An arginine, set in a loop between a tyrosine and a glycine, is the most distinctive residue of the site examined here. The target is a filamentous hemagglutinin from Actinomycetes, possibly a single domain of that protein, and the binder is a nanobody. All structures and binding outcomes described are computational predictions, and none has been measured in an assay.

Target sequence: MPKTKKPKPSPAGTVNASAGIFTPVVQKLRTGKRPAGGSSNNPVQALDVGSYESLKKREKVGDNLEHDHIPSSAALKKAEEKRLGRKLTPQEARDLHQRGSAIEVPKDVHAKSDTYRGRNTPTQIGSDAADLSAAAKRDYATTRANLLAKGYSAKDVDAALDALKAENRKKGIL

Starting nanobody sequence: EVQLVESGGGLVQAGGSLRLSCVASGITIGDNNLAWYRQPPGNERDWVATINRDDPVEADSVKGRFTVSRDNAKNTLYLQMNSLEPEDTATYYCWDDEYNIWGQGTLVTVSS

Predicted starting complex, target first:
């Protein structure tokens, strides 16, 4: 193992990637413990990080914020289809969408992401699905740049991105 | 079963208008991220418009001419298309991002 730096001890507990990050049905069958989420009394704020569903539960209409999947939900779904050798059912696709790691960002920051709407082409989704970790690294870099340009401090942005990386590592996405 | 079904396409003269509908069954569209895409003849599918909750965004090529909206009571997504141009000729598809389901499409042909 080439440890070139202080390895984060949170290991790649890379569960078998073919099973770990895309077994949402199994996790639904667990004890009903809800996923980690923010406080139920606090509306979501910019730079909050968690699963898409945890951020959505705290959303406030009109706050000019959006839940940005990193890597994109389309890439997560396509990667799982490749792993399974079949199309996802609608429920499987929604489960991946809900469990995907996301960061809360201003609408205009989200609009500049490489995966926003029409920029997330079928070709990009395919290549991102083939290497979710590379897709996430690209998105971290773009999101960092856009948040700094929006005026967020590097300290706050890097803390949020570190939390997002930690969420993704739990799913086997480095 | 879960389906999205588009309707409202047809032949229209340049400058005309059409309203497309996409009716969902087997799911409730709610505040899902919903979109319209189009596939011009011989080309790849292009994004047209998205609505997230009540926040619509249209592609630059159709901004000011097309409006996306939804009616949750009818479980239906709409695309109002005005000032149609021959370049708008395509098969139009609706898509639910959360469920990753597509409709079968409705053809819009804009003649000069």
């Amino acid at each position: 193992m080439p440890k070139t730096k202080k390895p984060k001890p949170s290991p790649a507990g890379t569960v078998n990637a073919s099973a770990g990050i895309f077994t949402p049905v199994v996790q639904k069958l667990r004890t009903g413990k809800r996923p980690a989420g923010g406080s139920s009394n606090n509306p979501v704020q910019a730079l909050d990080v968690g699963s898409y569903e945890s951020l959505k539960k705290r959303e406030k209409v009109g706050d000019n914020l959006e839940h940005d999947h990193i890597p994109s939900s389309a890439a997560l779904k396509k990667a799982e289809e490749k792993r399974l050798g079949r199309k996802l059912t609608p429920q499987e696709a929604r489960d991946l969408h809900q469990r995907g790691s996301a960061i809360e960002v201003p609408k205009d920051v989200h609009a500049k992401s490489d995966t926003y709407r029409g920029r997330n082409t079928p070709t990009q989704i395919g290549s991102d699905a083939a290497d979710l970790s590379a897709a996430a690294k690209r998105d971290y870099a773009t999101t960092r740049a856009n948040l700094l340009a929006k005026g967020y401090s590097a300290k706050d942005v890097d803390a949020a991105l570190d939390a997002l990386k930690a969420e993704n590592r739990k799913k086997g996405i480095l | 079963e879960v389906q999205l079904v588009e309707s409202g396409g047809g032949l229209v003269q340049a400058g005309g208008s059409l309203r497309l509908s996409c009716v969902a069954s087997g799911i409730t569209i709610g505040d899902n991220n919903l979109a319209w895409y189009r596939q011009p003849p011989g080309n790849e599918r292009d994004w047209v418009a998205t609505i997230n909750r009540d926040d619509p965004v249209e592609a630059d090529s159709v901004k000011g001419r097309f409006t996306v909206s939804r009616d949750n009571a009818k479980n239906t997504l709409y695309l109002q298309m005005n000032s149609l141009e021959p370049e708008d000729t395509a098969t139009y598809y609706c898509w639910d991002d959360e469920y990753n389901i597509w409709g079968q499409g409705t053809l819009v042909t804009v003649s000069s």

Residues are numbered sequentially along each chain, without an antibody numbering scheme. The loop arginine is the target's Arg117, against which the nanobody's Trp47 and Thr50 rest. The nanobody's first two binding loops, CDR1 and CDR2, form salt bridges with the target's Lys56, Glu59 and Lys107, while CDR3 meets a helical surface bearing Lys77, Pro90 and Arg94. Each candidate is made by mutating the running best, initially the starting nanobody, and is compared with it.

Asn100Leu, in CDR3, is predicted to impair binding severely. The original asparagine lies against the target's Lys77, whereas the leucine candidate cannot be placed reliably on the target. A hydrophobic side chain may be a poor neighbour for the charged lysine, although no new contacts are available to confirm this.

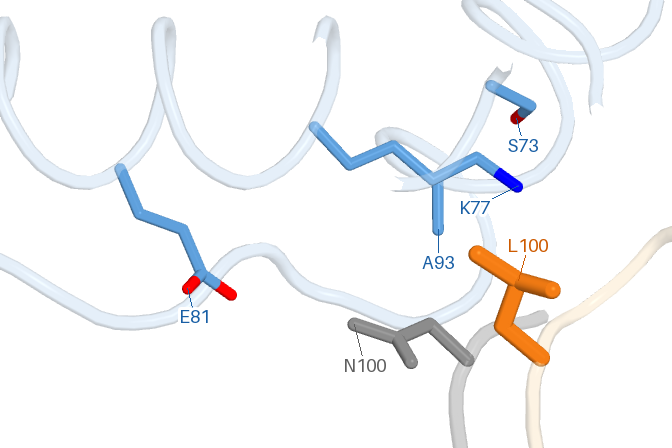
Asn100Leu near the target's Lys77, Glu81 and Ala93, with the old side chain gray, the new one orange and target residues blue. These views use one predicted model apiece and draw its polar contacts as dashes; the text goes by what most predictions agree on, which may be fewer bonds.

The CDR2 mutation Asn52Tyr gives a better predicted binder. Asparagine only grazes the target's Glu66 and Arg117, but tyrosine forms hydrogen bonds with Lys56, Glu59 and His67. The larger side chain probably reaches surface that asparagine leaves unused. This candidate becomes the running best.

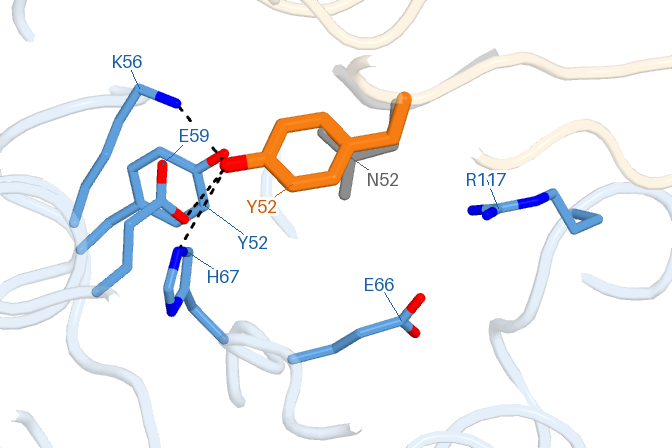
The nanobody's Asn52Tyr among the target's Tyr52, Lys56, Glu59, Glu66, His67 and Arg117.

Asp97Ala, in CDR3, is predicted to be strongly deleterious. Aspartate holds the target's Lys77 through a salt bridge and a backbone hydrogen bond. Alanine has no charge to offer the lysine, which may be why the candidate finds no dependable binding position.

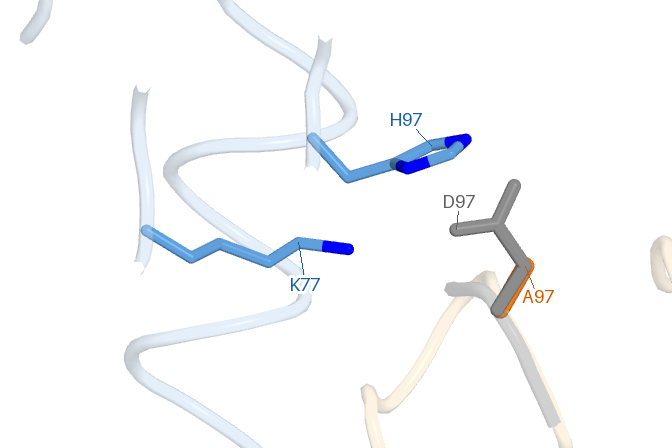
Asp97Ala overlaid on the earlier pose, beside the target's Lys77 and His97.

Combining Asp31Pro and Asn33Ile in CDR1 with Asp55Glu in CDR2 produces a much poorer predicted binder. In the running best, Asp31 pairs with the target's Lys56, Asn33 brushes Arg117 and Asp55 pairs with Lys107. Proline removes a charge and constrains the backbone, isoleucine removes polarity, and glutamate lengthens an acid. The resulting pose is uncertain, and the loss cannot be assigned to any one mutation.

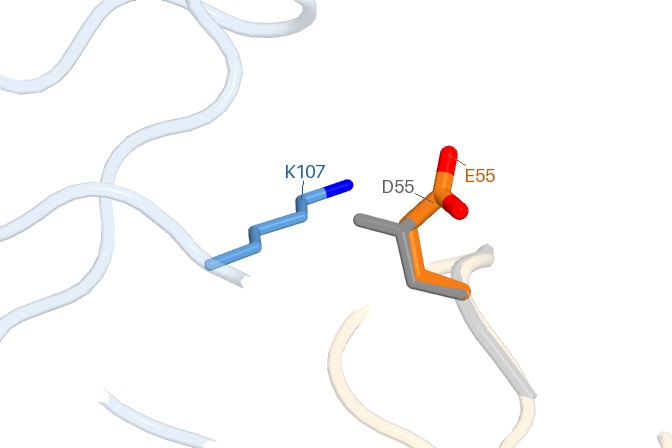
Asp55Glu overlaid on the earlier pose, beside the target's Lys107.

Asp97Asn is predicted to impair binding greatly. The amide keeps the backbone hydrogen bond to the target's Lys77, but an ordinary hydrogen bond replaces the salt bridge. Elsewhere, the nanobody's Tyr52 exchanges its bonds to Lys56, Glu59 and His67 for one to the target's own Tyr52. Because asparagine is nearly the same shape as aspartate, this result and the alanine result together suggest that position 97 needs its negative charge.

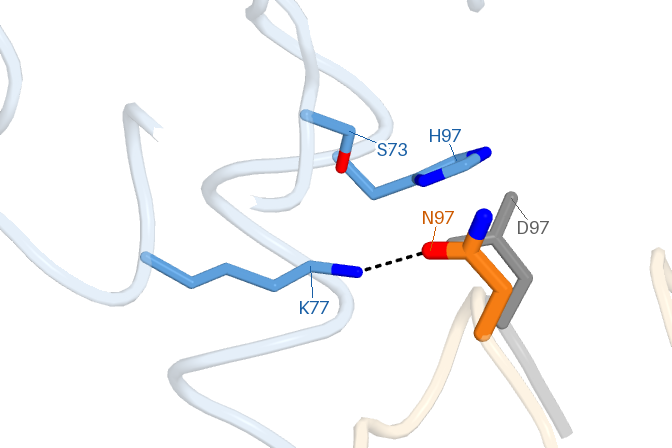
Asp97Asn with the target's Ser73, Lys77 and His97.

With Arg53Leu in CDR2 and Glu98Thr and Asn100Ile in CDR3, the nanobody is a far poorer predicted binder. Arg53 normally forms a salt bridge with the target's Glu59, and Asn100 makes only slight contact around Lys77. Glu98 binds Arg94 through both charge and backbone, lies against His97 and hydrogen bonds to Gln98. No reliable complex emerges, plausibly because charged partners are withdrawn from both loops at once.

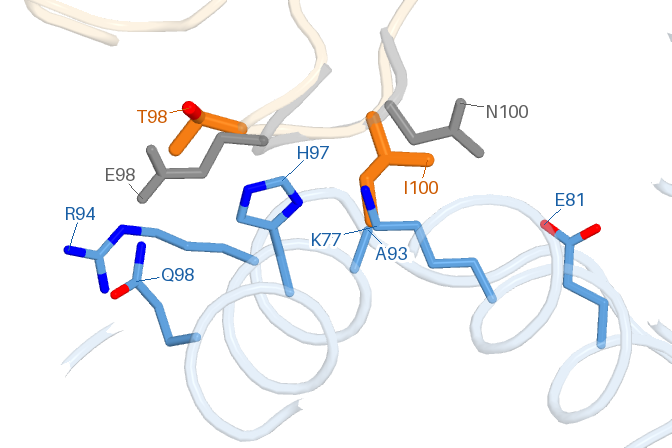
Glu98Thr and Asn100Ile overlaid on the earlier pose, near the target's Lys77, Glu81, Arg94, His97 and Gln98.

The combination of Arg53Leu, Asp97Ser and Tyr99Met is predicted to be highly deleterious. It removes the charges that pair with the target's Glu59 and Lys77, along with a CDR3 tyrosine that covers Pro90 and Arg94 and hydrogen bonds to the latter. The candidate has no well-defined pose. Losing Asp97 could suffice to explain this, so little is learned about the other mutations.

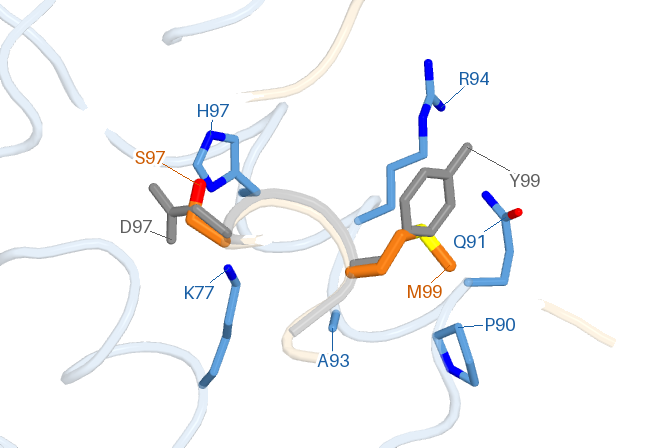
Tyr99Met and Asp97Ser overlaid on the earlier pose, near the target's Lys77, Pro90, Arg94 and His97.

Arg53Glu, Asp97Glu and Tyr99His together are predicted to impair binding markedly. The first mutation puts an acid where arginine paired with the target's Glu59, the second lengthens the partner of Lys77, and the third shrinks the ring over Pro90. Repulsion from Glu59 is a reasonable suspect, but the placement is too uncertain to separate these effects.

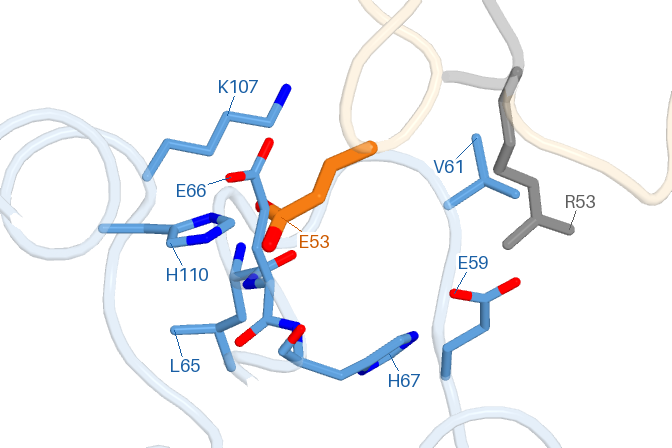
Arg53Glu overlaid on the earlier pose, near the target's Glu59, Glu66, His67 and Lys107.

A candidate carrying Asn33Ile with the CDR2 mutations Val57Ile and Glu58Tyr is a much poorer predicted binder. Beforehand, Asn33 and Val57 only skim the target's Arg117 and Tyr116, respectively, and Glu58 has no persistent partner. These sparse contacts do not explain why the candidate fails to settle on the target.

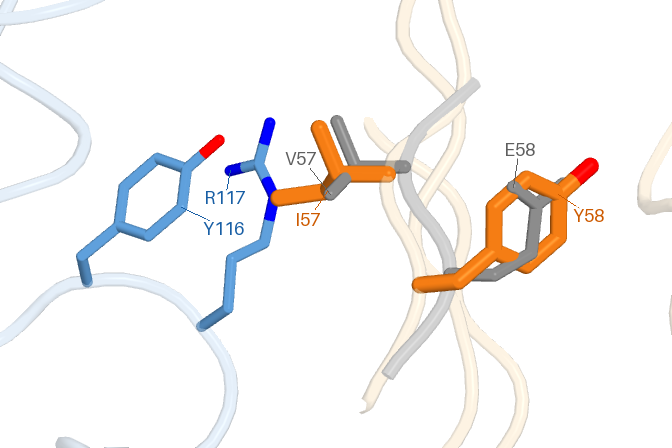
Val57Ile and Glu58Tyr overlaid on the earlier pose, near the target's Tyr116 and Arg117.

Glu98Asp is predicted to be roughly neutral. The shorter acid keeps the salt bridge and backbone hydrogen bond with the target's Arg94 and still touches His97, but no longer bonds to Gln98. The pose shifts, with the nanobody's Asn33 gaining a hydrogen bond to the target's Tyr52 and the nanobody's Tyr52 losing its bond to His67. The pairing with Arg94 thus seems to tolerate either length of acid. Glutamate is retained.

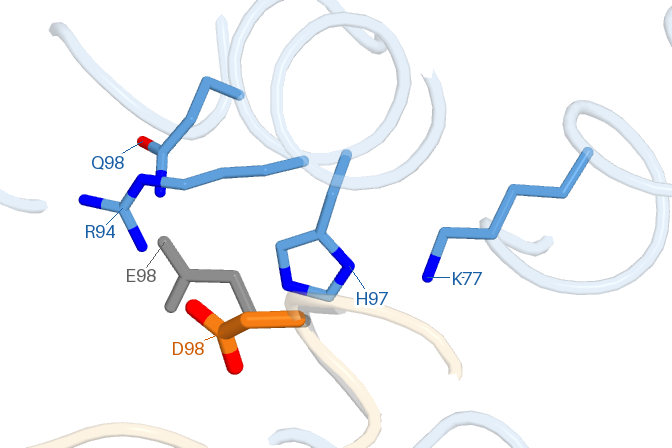
Glu98Asp with the target's Lys77, Arg94, His97 and Gln98.

In CDR2, Thr50Lys is predicted to be strongly deleterious. Threonine rests against the target's Arg117, whereas lysine forms a salt bridge with Glu66. The nanobody's Glu98 also gains a salt bridge to Lys56, but its Trp47 leaves Gly118 and its Tyr52 touches Lys56 without hydrogen bonding to it. A long, positive side chain probably fits badly beside the arginine loop, and the new ion pairs do not compensate.

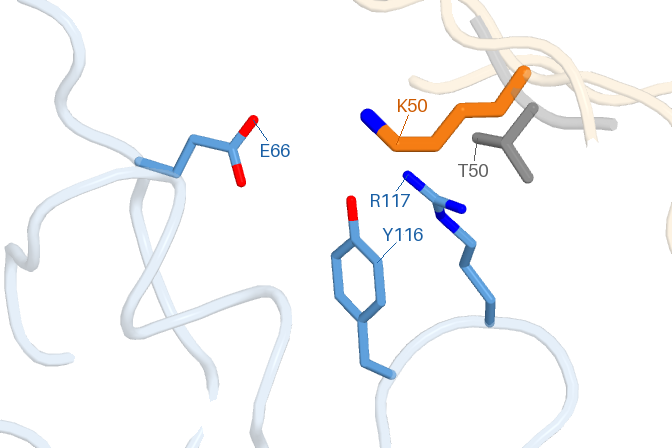
Thr50Lys with the target's Glu66, Tyr116 and Arg117.

Tyr99Gln yields a poorer predicted binder. Glutamine still lies against the target's Pro90 and Arg94 but lacks tyrosine's hydrogen bond to the arginine. Elsewhere, the nanobody's Glu98 gains a salt bridge to Lys56, while its Tyr52 loses hydrogen bonds to Lys56 and His67. A flexible amide may cover this helical patch less well than a flat ring bearing a hydroxyl.

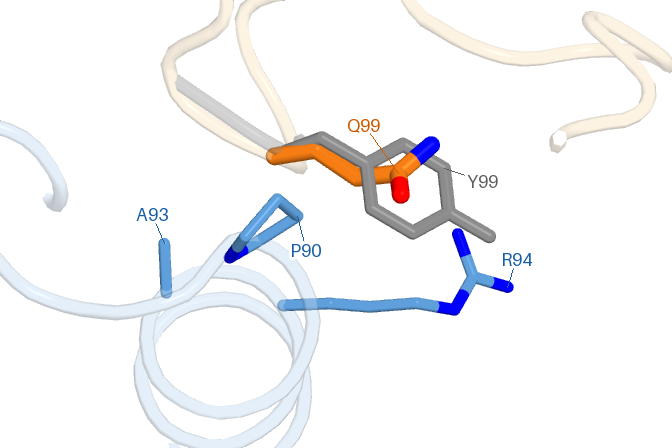
Tyr99Gln with the target's Pro90, Ala93 and Arg94.

At the same position, Tyr99Trp is predicted to impair binding severely. The larger ring touches the target's Gln91 as well as Pro90 and Arg94, yet it too lacks the hydrogen bond to Arg94, and the nanobody's Tyr52 loses its bond to His67. Aromatic character alone therefore appears insufficient, and tyrosine's particular size and hydroxyl may both matter.

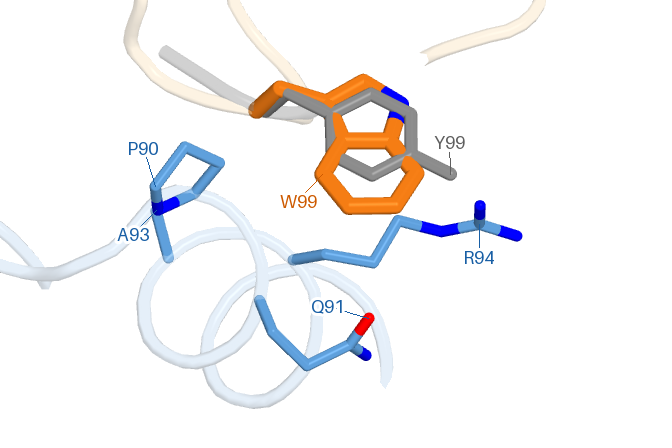
Tyr99Trp with the target's Pro90, Gln91, Ala93 and Arg94.

Introducing Asp31Gln, Arg53His and Tyr99Asp together makes a far poorer predicted binder. The first two mutations remove or weaken the charges that meet the target's Lys56 and Glu59, and the third strips the ring from Pro90 and Arg94. No trustworthy pose remains, and any of these changes could contribute.

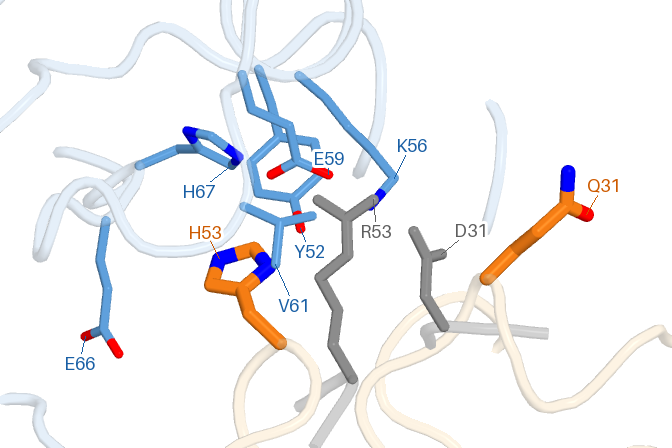
Arg53His and Asp31Gln overlaid on the earlier pose, near the target's Tyr52, Lys56, Glu59 and Glu66.

Asn33Glu, in CDR1, is predicted to improve binding. Where asparagine scarcely reaches the target's Arg117, glutamate lies along it and forms a salt bridge, so added length and complementary charge are the likely causes. The nanobody's Tyr52 now rests against Glu66 and gives up its hydrogen bonds to Lys56, Glu59 and His67, which suggests that those particular bonds are dispensable. This candidate becomes the running best.

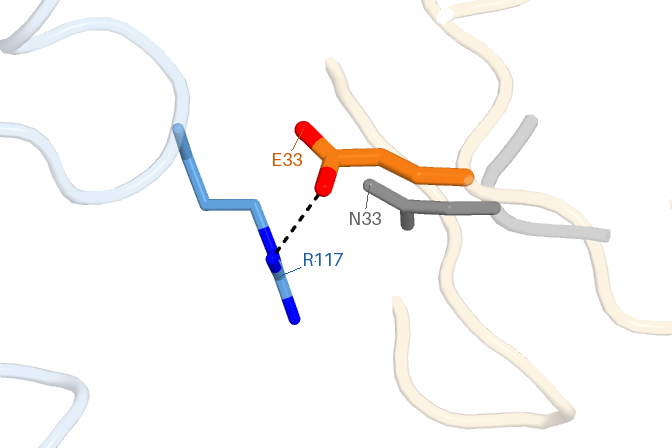
Asn33Glu beside the target's Arg117.

Arg53Lys, Glu58Tyr and Asn100Asp are jointly predicted to be beneficial. Lys53 preserves the salt bridge to the target's Glu59 without arginine's close approach to the like-charged Lys56. Tyr58, like the glutamate before it, has no lasting target contact. Asp100 stays against Lys77, where a negative charge may help, although it is also near the acidic Glu81. The nanobody's Trp47 loses contact with Arg117. No mutation can be credited individually, and all three pass into the new running best.

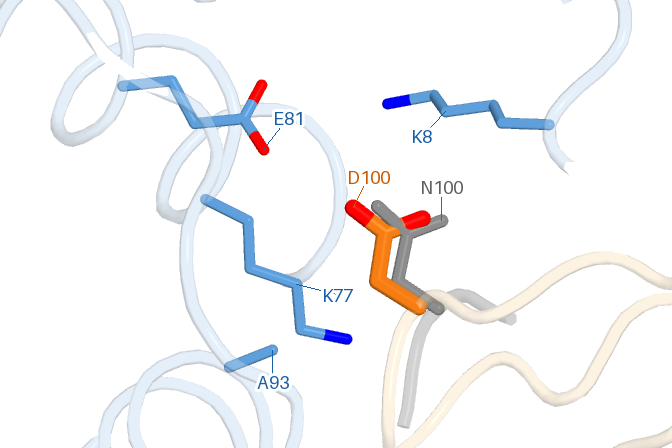
Asn100Asp with the target's Lys8, Lys77, Glu81 and Ala93.

Ile101Leu, in CDR3, leaves predicted binding essentially unchanged. Isoleucine sits against the target's Pro90, while leucine makes only glancing contact, so a close fit here appears to contribute little. The running best keeps isoleucine.

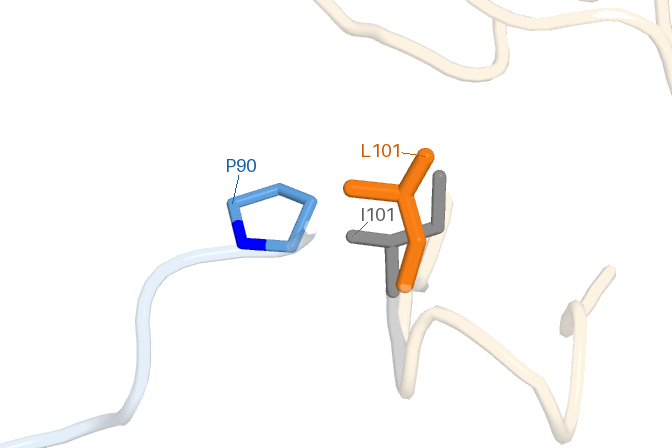
Ile101Leu beside the target's Pro90.

Tyr52Phe, Val57Leu and Tyr99Trp in combination are predicted to impair binding greatly. Phe52 keeps tyrosine's contacts with the target's Glu66 and Arg117, and Leu57 meets Arg117 where valine met Tyr116. Trp99 again reaches Gln91 but lacks the hydrogen bond to Arg94. The pose moves, separating the nanobody's Thr50 from Arg117 and breaking the backbone hydrogen bond between its Glu98 and Lys77. Tyr99Trp is deleterious alone and may account for much of the loss, leaving the other mutations unresolved.

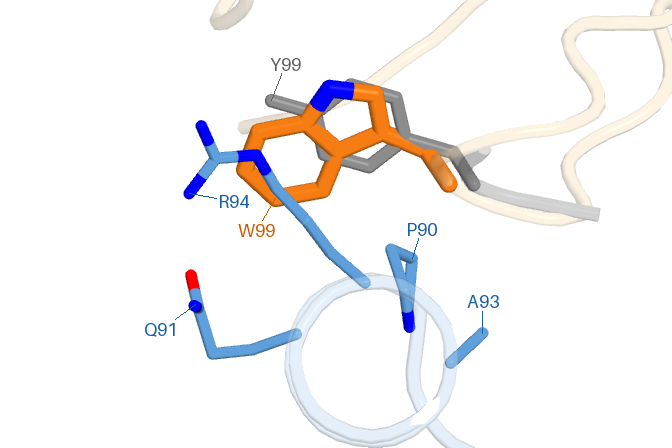
Tyr99Trp in the combined candidate, with the target's Pro90, Gln91, Ala93 and Arg94.

The best design overall carries Asn33Glu, Asn52Tyr, Arg53Lys, Glu58Tyr and Asn100Asp. It is a far better predicted binder than the starting nanobody, and its interface is modelled with confidence.

Final nanobody sequence: EVQLVESGGGLVQAGGSLRLSCVASGITIGDNELAWYRQPPGNERDWVATIYKDDPVYADSVKGRFTVSRDNAKNTLYLQMNSLEPEDTATYYCWDDEYDIWGQGTLVTVSS

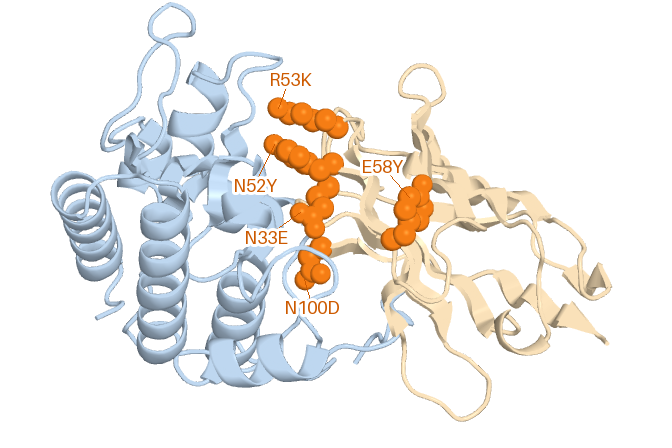
The final complex, with the target pale blue, the nanobody pale orange and the side chains that differ from the start shown as orange spheres.

The predictions favor a binder that meets this target's basic residues with well-placed acids. The clearest cases are aspartate at nanobody position 97 for the target's Lys77 and glutamate at 33 for Arg117, while either acid at 98 serves Arg94. Asp31 and Asp55 pair with the target's Lys56 and Lys107, and a basic residue at 53 pairs with Glu59, though these positions are changed only in combinations. Tyrosine is favored at 52, against the target's Glu66 and Arg117, and at 99, where it covers Pro90 and hydrogen bonds to Arg94. Threonine suits position 50, a small polar or acidic residue suits 100, and 101 accepts isoleucine or leucine.

The predictions disfavor neutralizing position 97, placing lysine at 50 or leucine at 100, and exchanging Tyr99 for glutamine or tryptophan. Additional contacts are not a benefit in themselves on this surface, and the favored changes are those that complement its charges or fill unused space while preserving the CDR3 interactions with the target's Lys77 and Arg94.